# Designing a nanobody against a ribosomal subunit interface protein

The starting design is a nanobody of 114 residues that rests against the helices and nearby loops of its target, a ribosomal subunit interface protein. The structures and binding effects described here may be plausible, but all are computed predictions rather than measurements.

Target sequence: MQVIVESKNLEVTKAIREFAEKQARKLSKLSGRITRIRLFLETIPKKRNDPHANTVTYEVEVPGKNVVITSKAVDMYEAIVAATNTAARRMRKQFEKKITKRRSKIEEE

Starting nanobody: QVQLVESGGGLVQAGGSLRLSCAASGSISSYLPPGWYRQAPGKQRELVAAIFSDGSTYYADSVKGRFTLSRDNAKNTVYLQMNSLKPEDTAVYYCNVDGNRQYWGQGTQVTVSS

Co-folded model of the target and the binder:
Amino acid sequence: MQVIVESKNLEVTKAIREFAEKQARKLSKLSGRITRIRLFLETIPKKRNDPHANTVTYEVEVPGKNVVITSKAVDMYEAIVAATNTAARRMRKQFEKKITKRRSKIEEE
Amino acid sequence: QVQLVESGGGLVQAGGSLRLSCAASGSISSYLPPGWYRQAPGKQRELVAAIFSDGSTYYADSVKGRFTLSRDNAKNTVYLQMNSLKPEDTAVYYCNVDGNRQYWGQGTQVTVSS
């Protein structure tokens, strides 16, 4: 599984990059089908305490479909964790949907 | 507008405990995530524990189960209780309400001897 951290309008520090990579690798434990995770980090510093100043976009690549999640927070570390949690929840729902569809097929036969 | 003072560091033997305090002067916005960071020599500053704006807590995997974050809003203070300390926890510890900001105090040194 490949993890790529990119940024716009912000110099990504080694500390933030390391943090983002560690968070993203936690998603690999949800499914072996994840081939790539790409994170896009963006800061728009308008006000010091702006709860929308930091944006993290997760692009989770699975065979046949990409899942895209966006989260915003007042702090970049918080935005990264929020996006990771949302991605994990989204991936679990995708697995539950596929399990239900497979079971319905078996019952019809 | 927020001034942060870290305290409570020191020298302790492995397996010991310390409680760090982060006292804030001035207003703390409910949108700022109060948190503890640390920096060991030759390493990047890393997030150790935080109370995020949604009220949830975060702990780095390296400290989960050993460190406990708490907040006393009446005293405008955040605490980090550090138990079962290891030499790898040796670092300067900083508190901050915004990990991207320039408001970093001098920090408090924690040294864990084997």
């Amino acid at each position: 599984m490949q993890v790529i951290v990119e940024s716009k309008n912000l110099e990504v520090t080694k500390a933030i990059r390391e943090f983002a990579e560690k968070q993203a690798r936690k998603l690999s434990k949800l499914s072996g089908r994840i081939t790539r995770i790409r994170l896009f980090l963006e800061t728009i510093p308008k006000k010091r305490n702006d709860p929308h100043a930091n944006t993290v976009t997760y692009e989770v690549e699975v065979p046949g479909k990409n899942v895209v999640i966006t989260s915003k927070a007042v702090d970049m570390y918080e935005a990264i964790v929020a996006a990771t949690n949302t991605a994990a929840r989204r991936m679990r729902k995708q697995f539950e949907k596929k399990i239900t569809k497979r079971r319905s097929k078996i019952e019809e036969e | 507008q927020v001034q942060l003072v870290e305290s409570g560091g020191g020298l302790v033997q492995a397996g010991g405990s310390l409680r760090l305090s982060c006292a804030a002067s001035g207003s703390i916005s409910s949108y700022l995530p109060p948190g503890w960071y640390r920096q060991a020599p030759g390493k990047q500053r890393e997030l150790v524990a935080a109370i995020f704006s949604d009220g949830s807590t975060y702990y780095a995997d390296s400290v989960k189960g050993r460190f406990t974050l708490s907040r006393d809003n009446a005293k405008n203070t955040v605490y980090l209780q550090m138990n079962s300390l290891k030499p790898e926890d040796t670092a300067v510890y900083y508190c901050n309400v915004d990990g991207n900001r320039q408001y970093w105090g001098q920090g408090t040194q924690v040294t864990v001897s084997s």

Numbering is sequential along each chain and follows no antibody scheme. The nanobody's framework supplies much of the interface: Tyr37 and Leu47 lie against target Tyr77, Gln44 meets target Lys14 and Ala15, and Asp61 forms a salt bridge with target Lys26. From CDR2, Phe52 and Tyr58 together cover target Phe19, Glu78 and Val81, while Ser53 hydrogen-bonds to Glu78. CDR1 reaches target Asn49 and Val74, and CDR3 reaches target Asp75.

Each round makes replacements in the current lead, the best design so far, and compares the variant with it.

## Round 1: p.Gly99Leu

Problem: What happens when p.Gly99Leu adds a hydrophobic side chain to CDR3?

Solution: Predicted binding is greatly reduced, and the starting design remains the lead. Gly99 makes a backbone hydrogen bond to target Asp75, whereas the variant has no reliable placement on the target. Leucine restricts the backbone more than glycine does, but the contacts do not establish the cause.

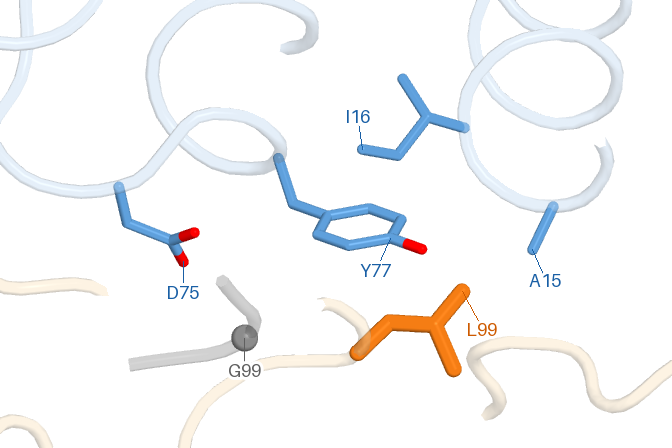
The p.Gly99Leu replacement is shown with target Ala15, Ile16, Asp75 and Tyr77, with the old residue gray, the new one orange and the target blue. These views use one predicted model apiece and draw its polar contacts as dashes; some don't hold up in repeat predictions, and the text doesn't count them.

## Round 2: p.Arg101Lys

Problem: How does p.Arg101Lys, which exchanges one positive side chain for another in CDR3, affect the design?

Solution: The variant is far inferior by the score and is dropped. Arg101 lies near the like-charged target Arg48, and with lysine the model finds no convincing arrangement of the complex. The charge is the same, so that proximity does not explain the loss.

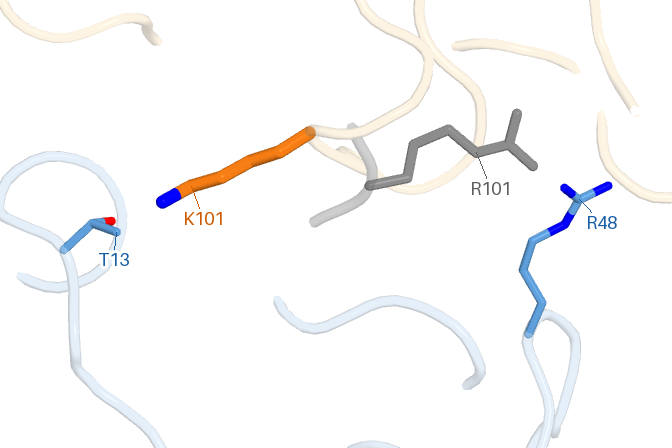
The p.Arg101Lys variant is overlaid on the earlier pose beside target Thr13 and Arg48.

## Round 3: p.Tyr31Leu, p.Asp54Lys and p.Gly99Leu

Problem: What follows from combining p.Tyr31Leu in CDR1, p.Asp54Lys in CDR2 and p.Gly99Leu in CDR3?

Solution: The modelled interaction gets stronger, and this variant becomes the lead. Leu31, like the tyrosine before it, only grazes target Asn49 and Val74. Lys54 removes a negative charge beside target Glu78, though it hardly contacts that residue. Leu99 trades the backbone hydrogen bond to target Asp75 for packing against Val74.

Elsewhere in the nanobody, Arg101 now forms a salt bridge with target Asp75 and leans on Tyr77, while Asp98 no longer crowds Asp75. Better charge matching is a plausible reason for the gain, but no single replacement can take the credit.

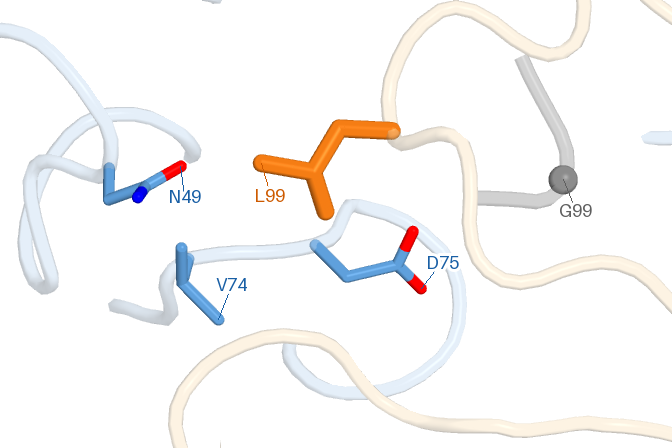
Position 99 is shown for p.Gly99Leu with target Asn49, Val74 and Asp75, the old binder overlaid on the new pose.

## Round 4: p.Pro33Lys

Problem: What does p.Pro33Lys do by bringing a flexible, positive side chain into CDR1?

Solution: The replacement is predicted to be neutral, so Pro33 stays. Both residues rest against target Asp75. Lysine gains no salt bridge there, a reminder that opposite charges can be neighbours without pairing.

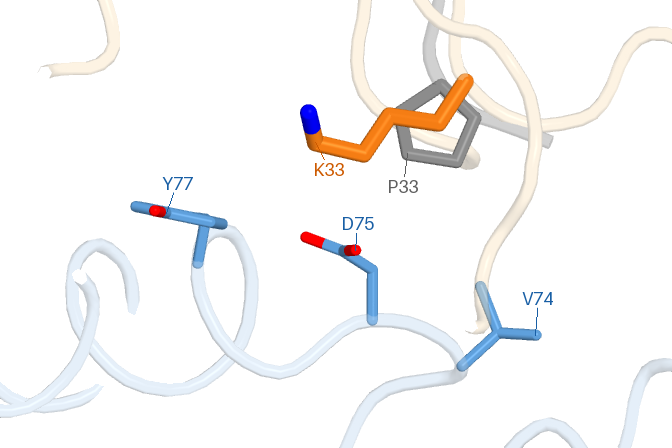
The p.Pro33Lys replacement appears with target Val74, Asp75 and Tyr77.

## Round 5: p.Leu99Gly

Problem: How does the lead respond when p.Leu99Gly restores the original CDR3 glycine?

Solution: Predicted binding is essentially unchanged, and the lead keeps Leu99. The leucine's packing against target Val74 gives way to a faint contact between glycine and target Asp75. Nanobody Leu32 now meets Val74, which may compensate. The gain in round 3 therefore seems not to require Leu99.

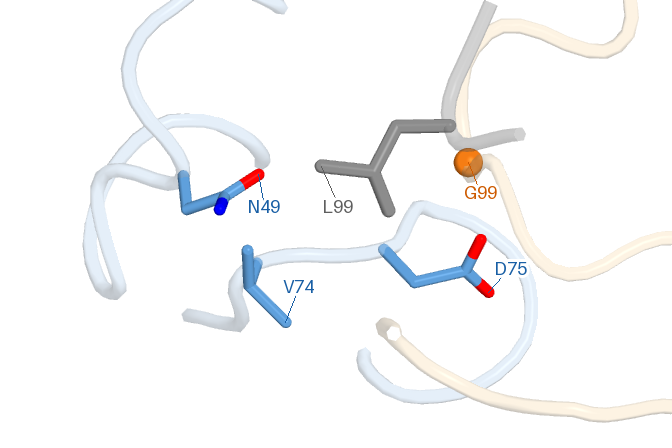
The p.Leu99Gly replacement is drawn with target Asn49, Val74 and Asp75.

## Round 6: p.Pro33Val

Problem: What is the effect of p.Pro33Val, which puts a small branched side chain in CDR1?

Solution: It is predicted to stabilize the complex, and Val33 joins the lead. Valine sits against target Asp75 just as proline does, so the contacts leave the gain unexplained. Since lysine brings no such benefit, valine's compact shape may matter more than the simple removal of proline.

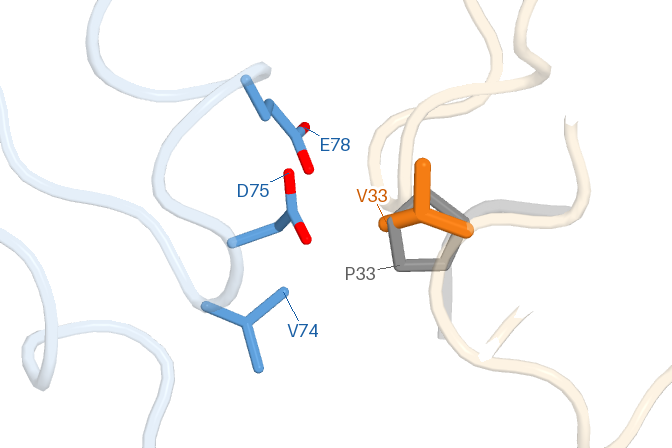
The p.Pro33Val replacement appears beside target Val74, Asp75 and Glu78.

## Round 7: p.Arg101Met

Problem: How does the design fare with p.Arg101Met, which leaves a long but uncharged side chain in CDR3?

Solution: The modelled interaction gets weaker, and Arg101 is retained. Arginine pairs with target Asp75 and lies against Tyr77, while methionine holds no consistent contact with the target. Length alone appears insufficient, and the charge may be what keeps the side chain in place.

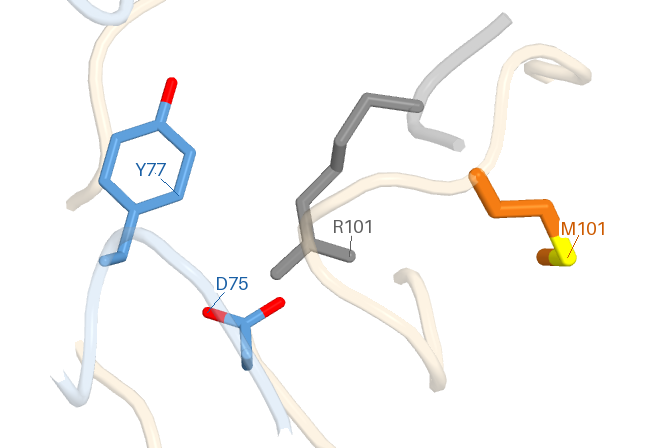
The p.Arg101Met replacement is shown with target Asp75 and Tyr77.

## Round 8: p.Ser53Ile

Problem: What happens when p.Ser53Ile exchanges a small polar CDR2 residue for a larger hydrophobic one?

Solution: The change is predicted to be strongly deleterious and is discarded. Ser53 hydrogen-bonds to target Glu78 through both backbone and side chain. Isoleucine keeps the backbone bond and adds packing against target Val74, but lacks the hydroxyl. The new packing apparently cannot make up for depriving the carboxylate of a partner.

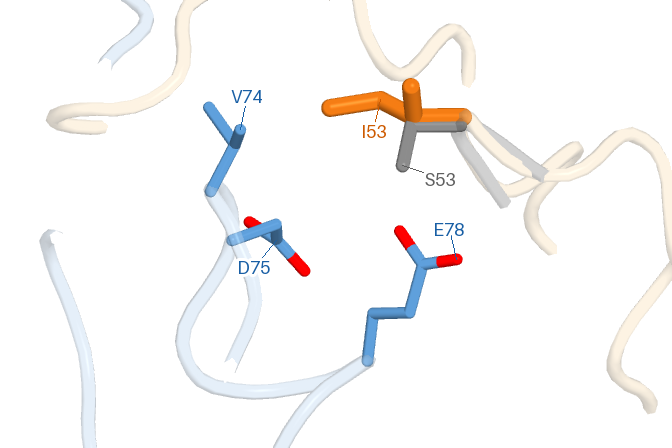
The p.Ser53Ile replacement is drawn with target Val74, Asp75 and Glu78.

## Round 9: p.Tyr58Ser

Problem: What comes of p.Tyr58Ser, which keeps a hydroxyl but removes the ring at this CDR2 position?

Solution: Predicted binding is sharply reduced, so the lead keeps Tyr58. The tyrosine covers target Phe19 and Val81 and hydrogen-bonds to Gln23. With serine, the nanobody's position becomes uncertain. Serine is probably too short either to cover the hydrophobic patch or to reach Gln23.

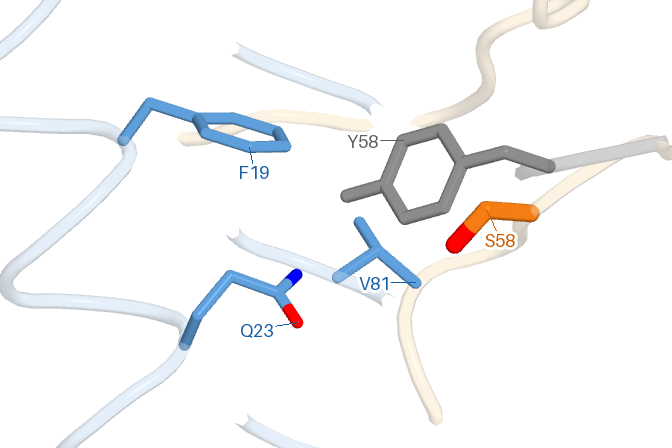
The p.Tyr58Ser replacement appears with target Phe19, Gln23 and Val81.

## Round 10: p.Phe52Tyr, p.Lys54Ile and p.Tyr58Phe

Problem: How do p.Phe52Tyr, p.Lys54Ile and p.Tyr58Phe act together in CDR2?

Solution: They are predicted to destabilize the complex severely, and none is kept. In the lead, Phe52 nestles against target Tyr77, Glu78 and Val81, the Lys54 backbone hydrogen-bonds to Glu78, and Tyr58 spans target Phe19, Gln23 and Val81. The variant yields no dependable pose. A hydroxyl added at 52 could crowd its site, and the one removed at 58 can no longer bond to Gln23, but the three effects cannot be separated.

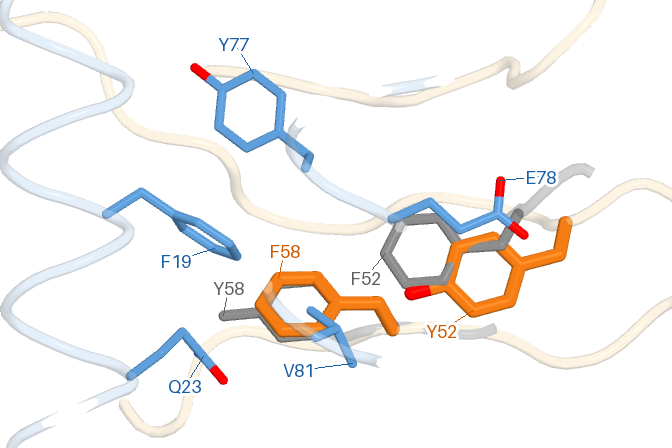
The p.Phe52Tyr and p.Tyr58Phe replacements are overlaid on the earlier pose with target Phe19, Gln23, Tyr77, Glu78 and Val81.

## Round 11: p.Arg101Lys

Problem: What does p.Arg101Lys do in the CDR3 of the current lead?

Solution: The variant is superior by the score and takes over as lead. Lysine preserves arginine's salt bridge to target Asp75 and its contact with Tyr77, and nanobody Leu99 gains packing against target Asn49. The slimmer side chain may let the loop settle more closely.

The same replacement fares very poorly in round 2, where position 101 starts beside target Arg48. A replacement's predicted effect can thus depend on the rest of the design.

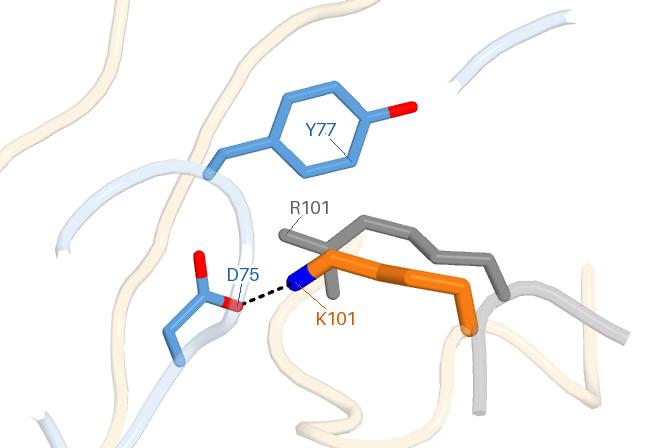
The p.Arg101Lys replacement is shown beside target Asp75 and Tyr77.

## Round 12: p.Phe52Tyr, p.Tyr58Arg and p.Lys101Ser

Problem: What results from making p.Phe52Tyr and p.Tyr58Arg in CDR2 along with p.Lys101Ser in CDR3?

Solution: The modelled interaction gets much weaker, and the lead stands. No trustworthy pose remains to show new contacts. The variant adds polarity where Phe52 meets target Tyr77, Glu78 and Val81, puts a charge where Tyr58 covers target Phe19, and removes the charge that pairs with target Asp75. Any of these could contribute.

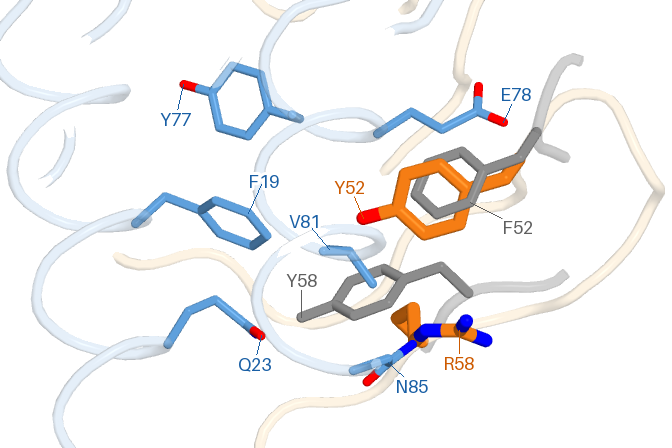
The p.Phe52Tyr and p.Tyr58Arg replacements appear with target Phe19, Gln23, Tyr77, Glu78, Val81 and Asn85.

## Round 13: p.Tyr58Leu

Problem: How does p.Tyr58Leu, an aliphatic residue in place of a CDR2 aromatic, perform?

Solution: It is far inferior by the score and is set aside. Leucine still touches target Phe19 but loses tyrosine's contacts with Val81 and Gln23. In the framework, Gln44 also parts from target Ala15 and Glu18, and Glu46 loses its salt bridge to target Lys22. This suggests that Tyr58 helps seat the whole nanobody, a job for which hydrophobicity alone is not enough.

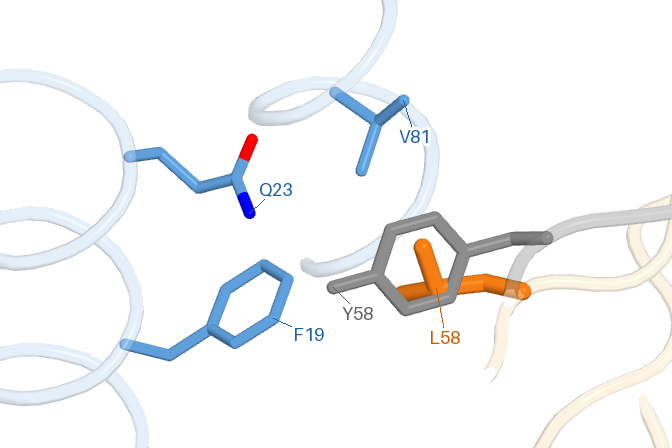
The p.Tyr58Leu replacement is drawn with target Phe19, Gln23 and Val81.

## Round 14: p.Phe52His

Problem: What happens when p.Phe52His puts a smaller, more polar ring in CDR2?

Solution: Predicted binding is heavily reduced, and Phe52 stays. Its ring fits against target Tyr77, Glu78 and Val81, whereas the histidine variant cannot be placed with confidence. The site seems to prefer a nonpolar ring, which is also consistent with the results for both variants carrying Tyr52.

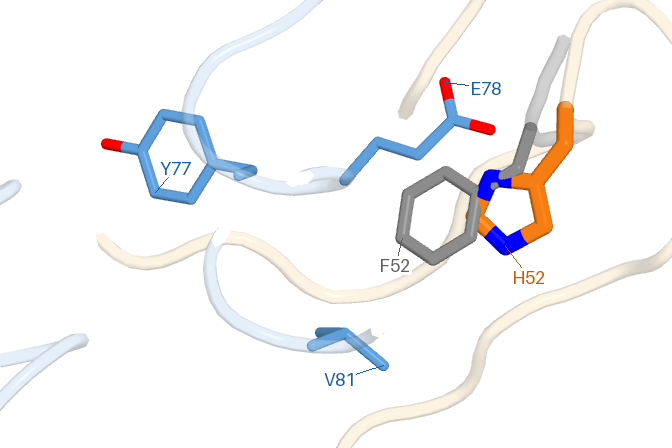
The p.Phe52His variant is overlaid on the earlier pose with target Tyr77, Glu78 and Val81.

## Round 15: p.Lys101Val

Problem: What is the consequence of p.Lys101Val, which introduces a short hydrophobic residue into CDR3?

Solution: The replacement is predicted to be highly deleterious, so Lys101 remains. Valine keeps neither the salt bridge to target Asp75 nor the contact with Tyr77. Nanobody Leu99 also loses target Asn49, and Gln44 loses target Ala15. Together with the methionine result, this points to a need for both reach and positive charge.

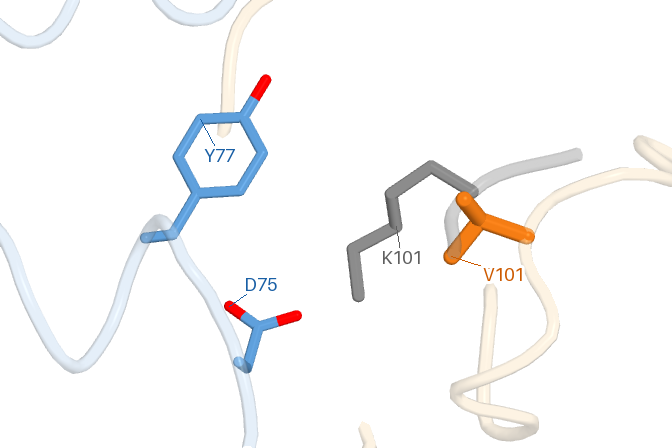
The p.Lys101Val replacement appears beside target Asp75 and Tyr77.

## Round 16: p.Tyr58Glu

Problem: How does the design respond to the negative charge that p.Tyr58Glu brings to CDR2?

Solution: This is predicted to destabilize the complex greatly, and the lead is unaltered. Tyrosine's fit against target Phe19, Val81 and Gln23 gives way to a poorly defined complex. Like serine and leucine, glutamate lacks the broad ring, and burying its charge against a hydrophobic patch would probably be costly.

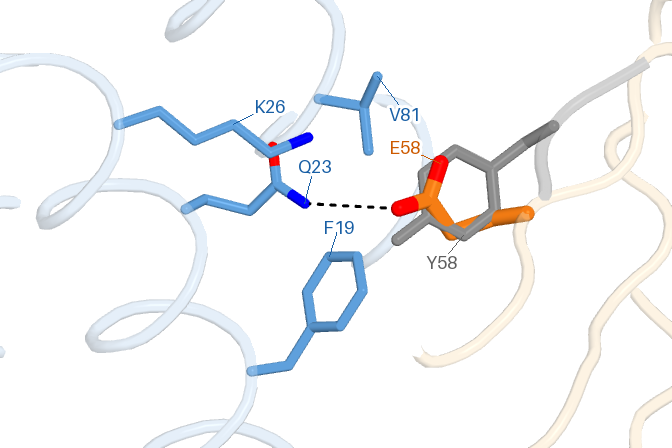
The p.Tyr58Glu replacement is shown with target Phe19, Gln23, Lys26 and Val81.

## Round 17: p.Leu31Thr

Problem: What does p.Leu31Thr do by placing a smaller, polar residue in CDR1?

Solution: Predicted binding is about the same, and Leu31 is kept. Leucine rests against target Asn49, while threonine only brushes target Val74. The contact with Asn49 appears to contribute little.

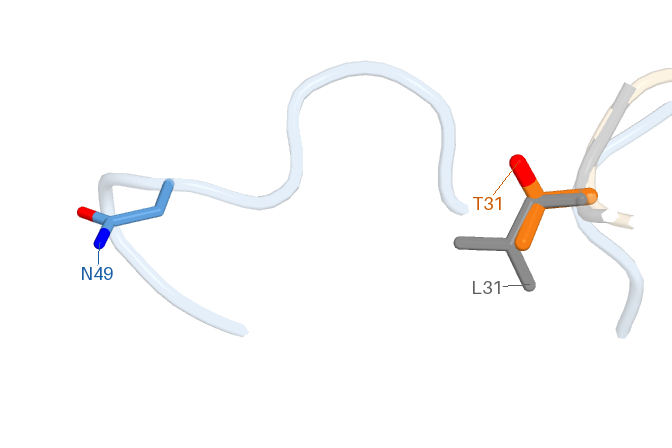
The p.Leu31Thr replacement is drawn beside target Asn49.

## What the target wants from a binder

The best design overall is the lead from round 11, carrying p.Tyr31Leu, p.Pro33Val, p.Asp54Lys, p.Gly99Leu and p.Arg101Lys. It is far superior to the start by the score, although confidence in its predicted interface is only moderate.

Final nanobody: QVQLVESGGGLVQAGGSLRLSCAASGSISSLLVPGWYRQAPGKQRELVAAIFSKGSTYYADSVKGRFTLSRDNAKNTVYLQMNSLKPEDTAVYYCNVDLNKQYWGQGTQVTVSS

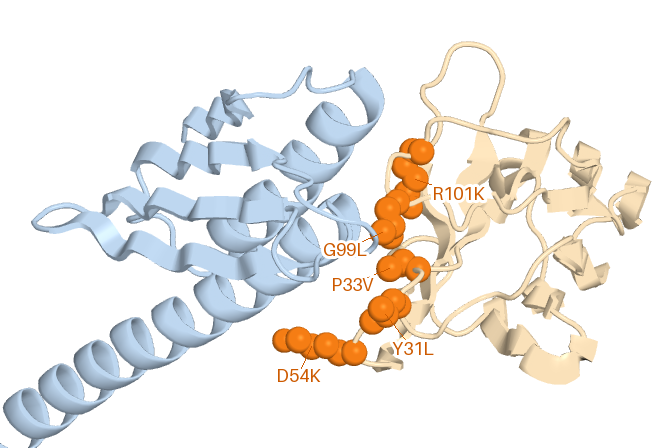
The final complex is shown with the target pale blue, the nanobody pale orange and the side chains that differ from the start as orange spheres.

The predictions favor an aromatic core in CDR2: Phe52 against target Tyr77, Glu78 and Val81, and Tyr58 across target Phe19 and Val81 with a hydrogen bond to Gln23. They also favor partners for the target's acidic residues, namely the small Ser53 hydroxyl for Glu78 and a long, positive side chain at 101 for Asp75, with lysine ahead of arginine once that pairing exists.

Valine is preferred at nanobody position 33, while 31 and 99 show some tolerance in the improved designs. Avoiding an acid at 54 looks sensible, though that change is never tested alone. The framework contacts are also untested, including Tyr37 and Leu47 on target Tyr77 and the salt bridges from Glu46 and Asp61 to target Lys22 and Lys26. Above all, the predictions argue against a polar ring at 52, losing the tyrosine at 58, hydrophobic bulk at 53 and an uncharged residue at 101.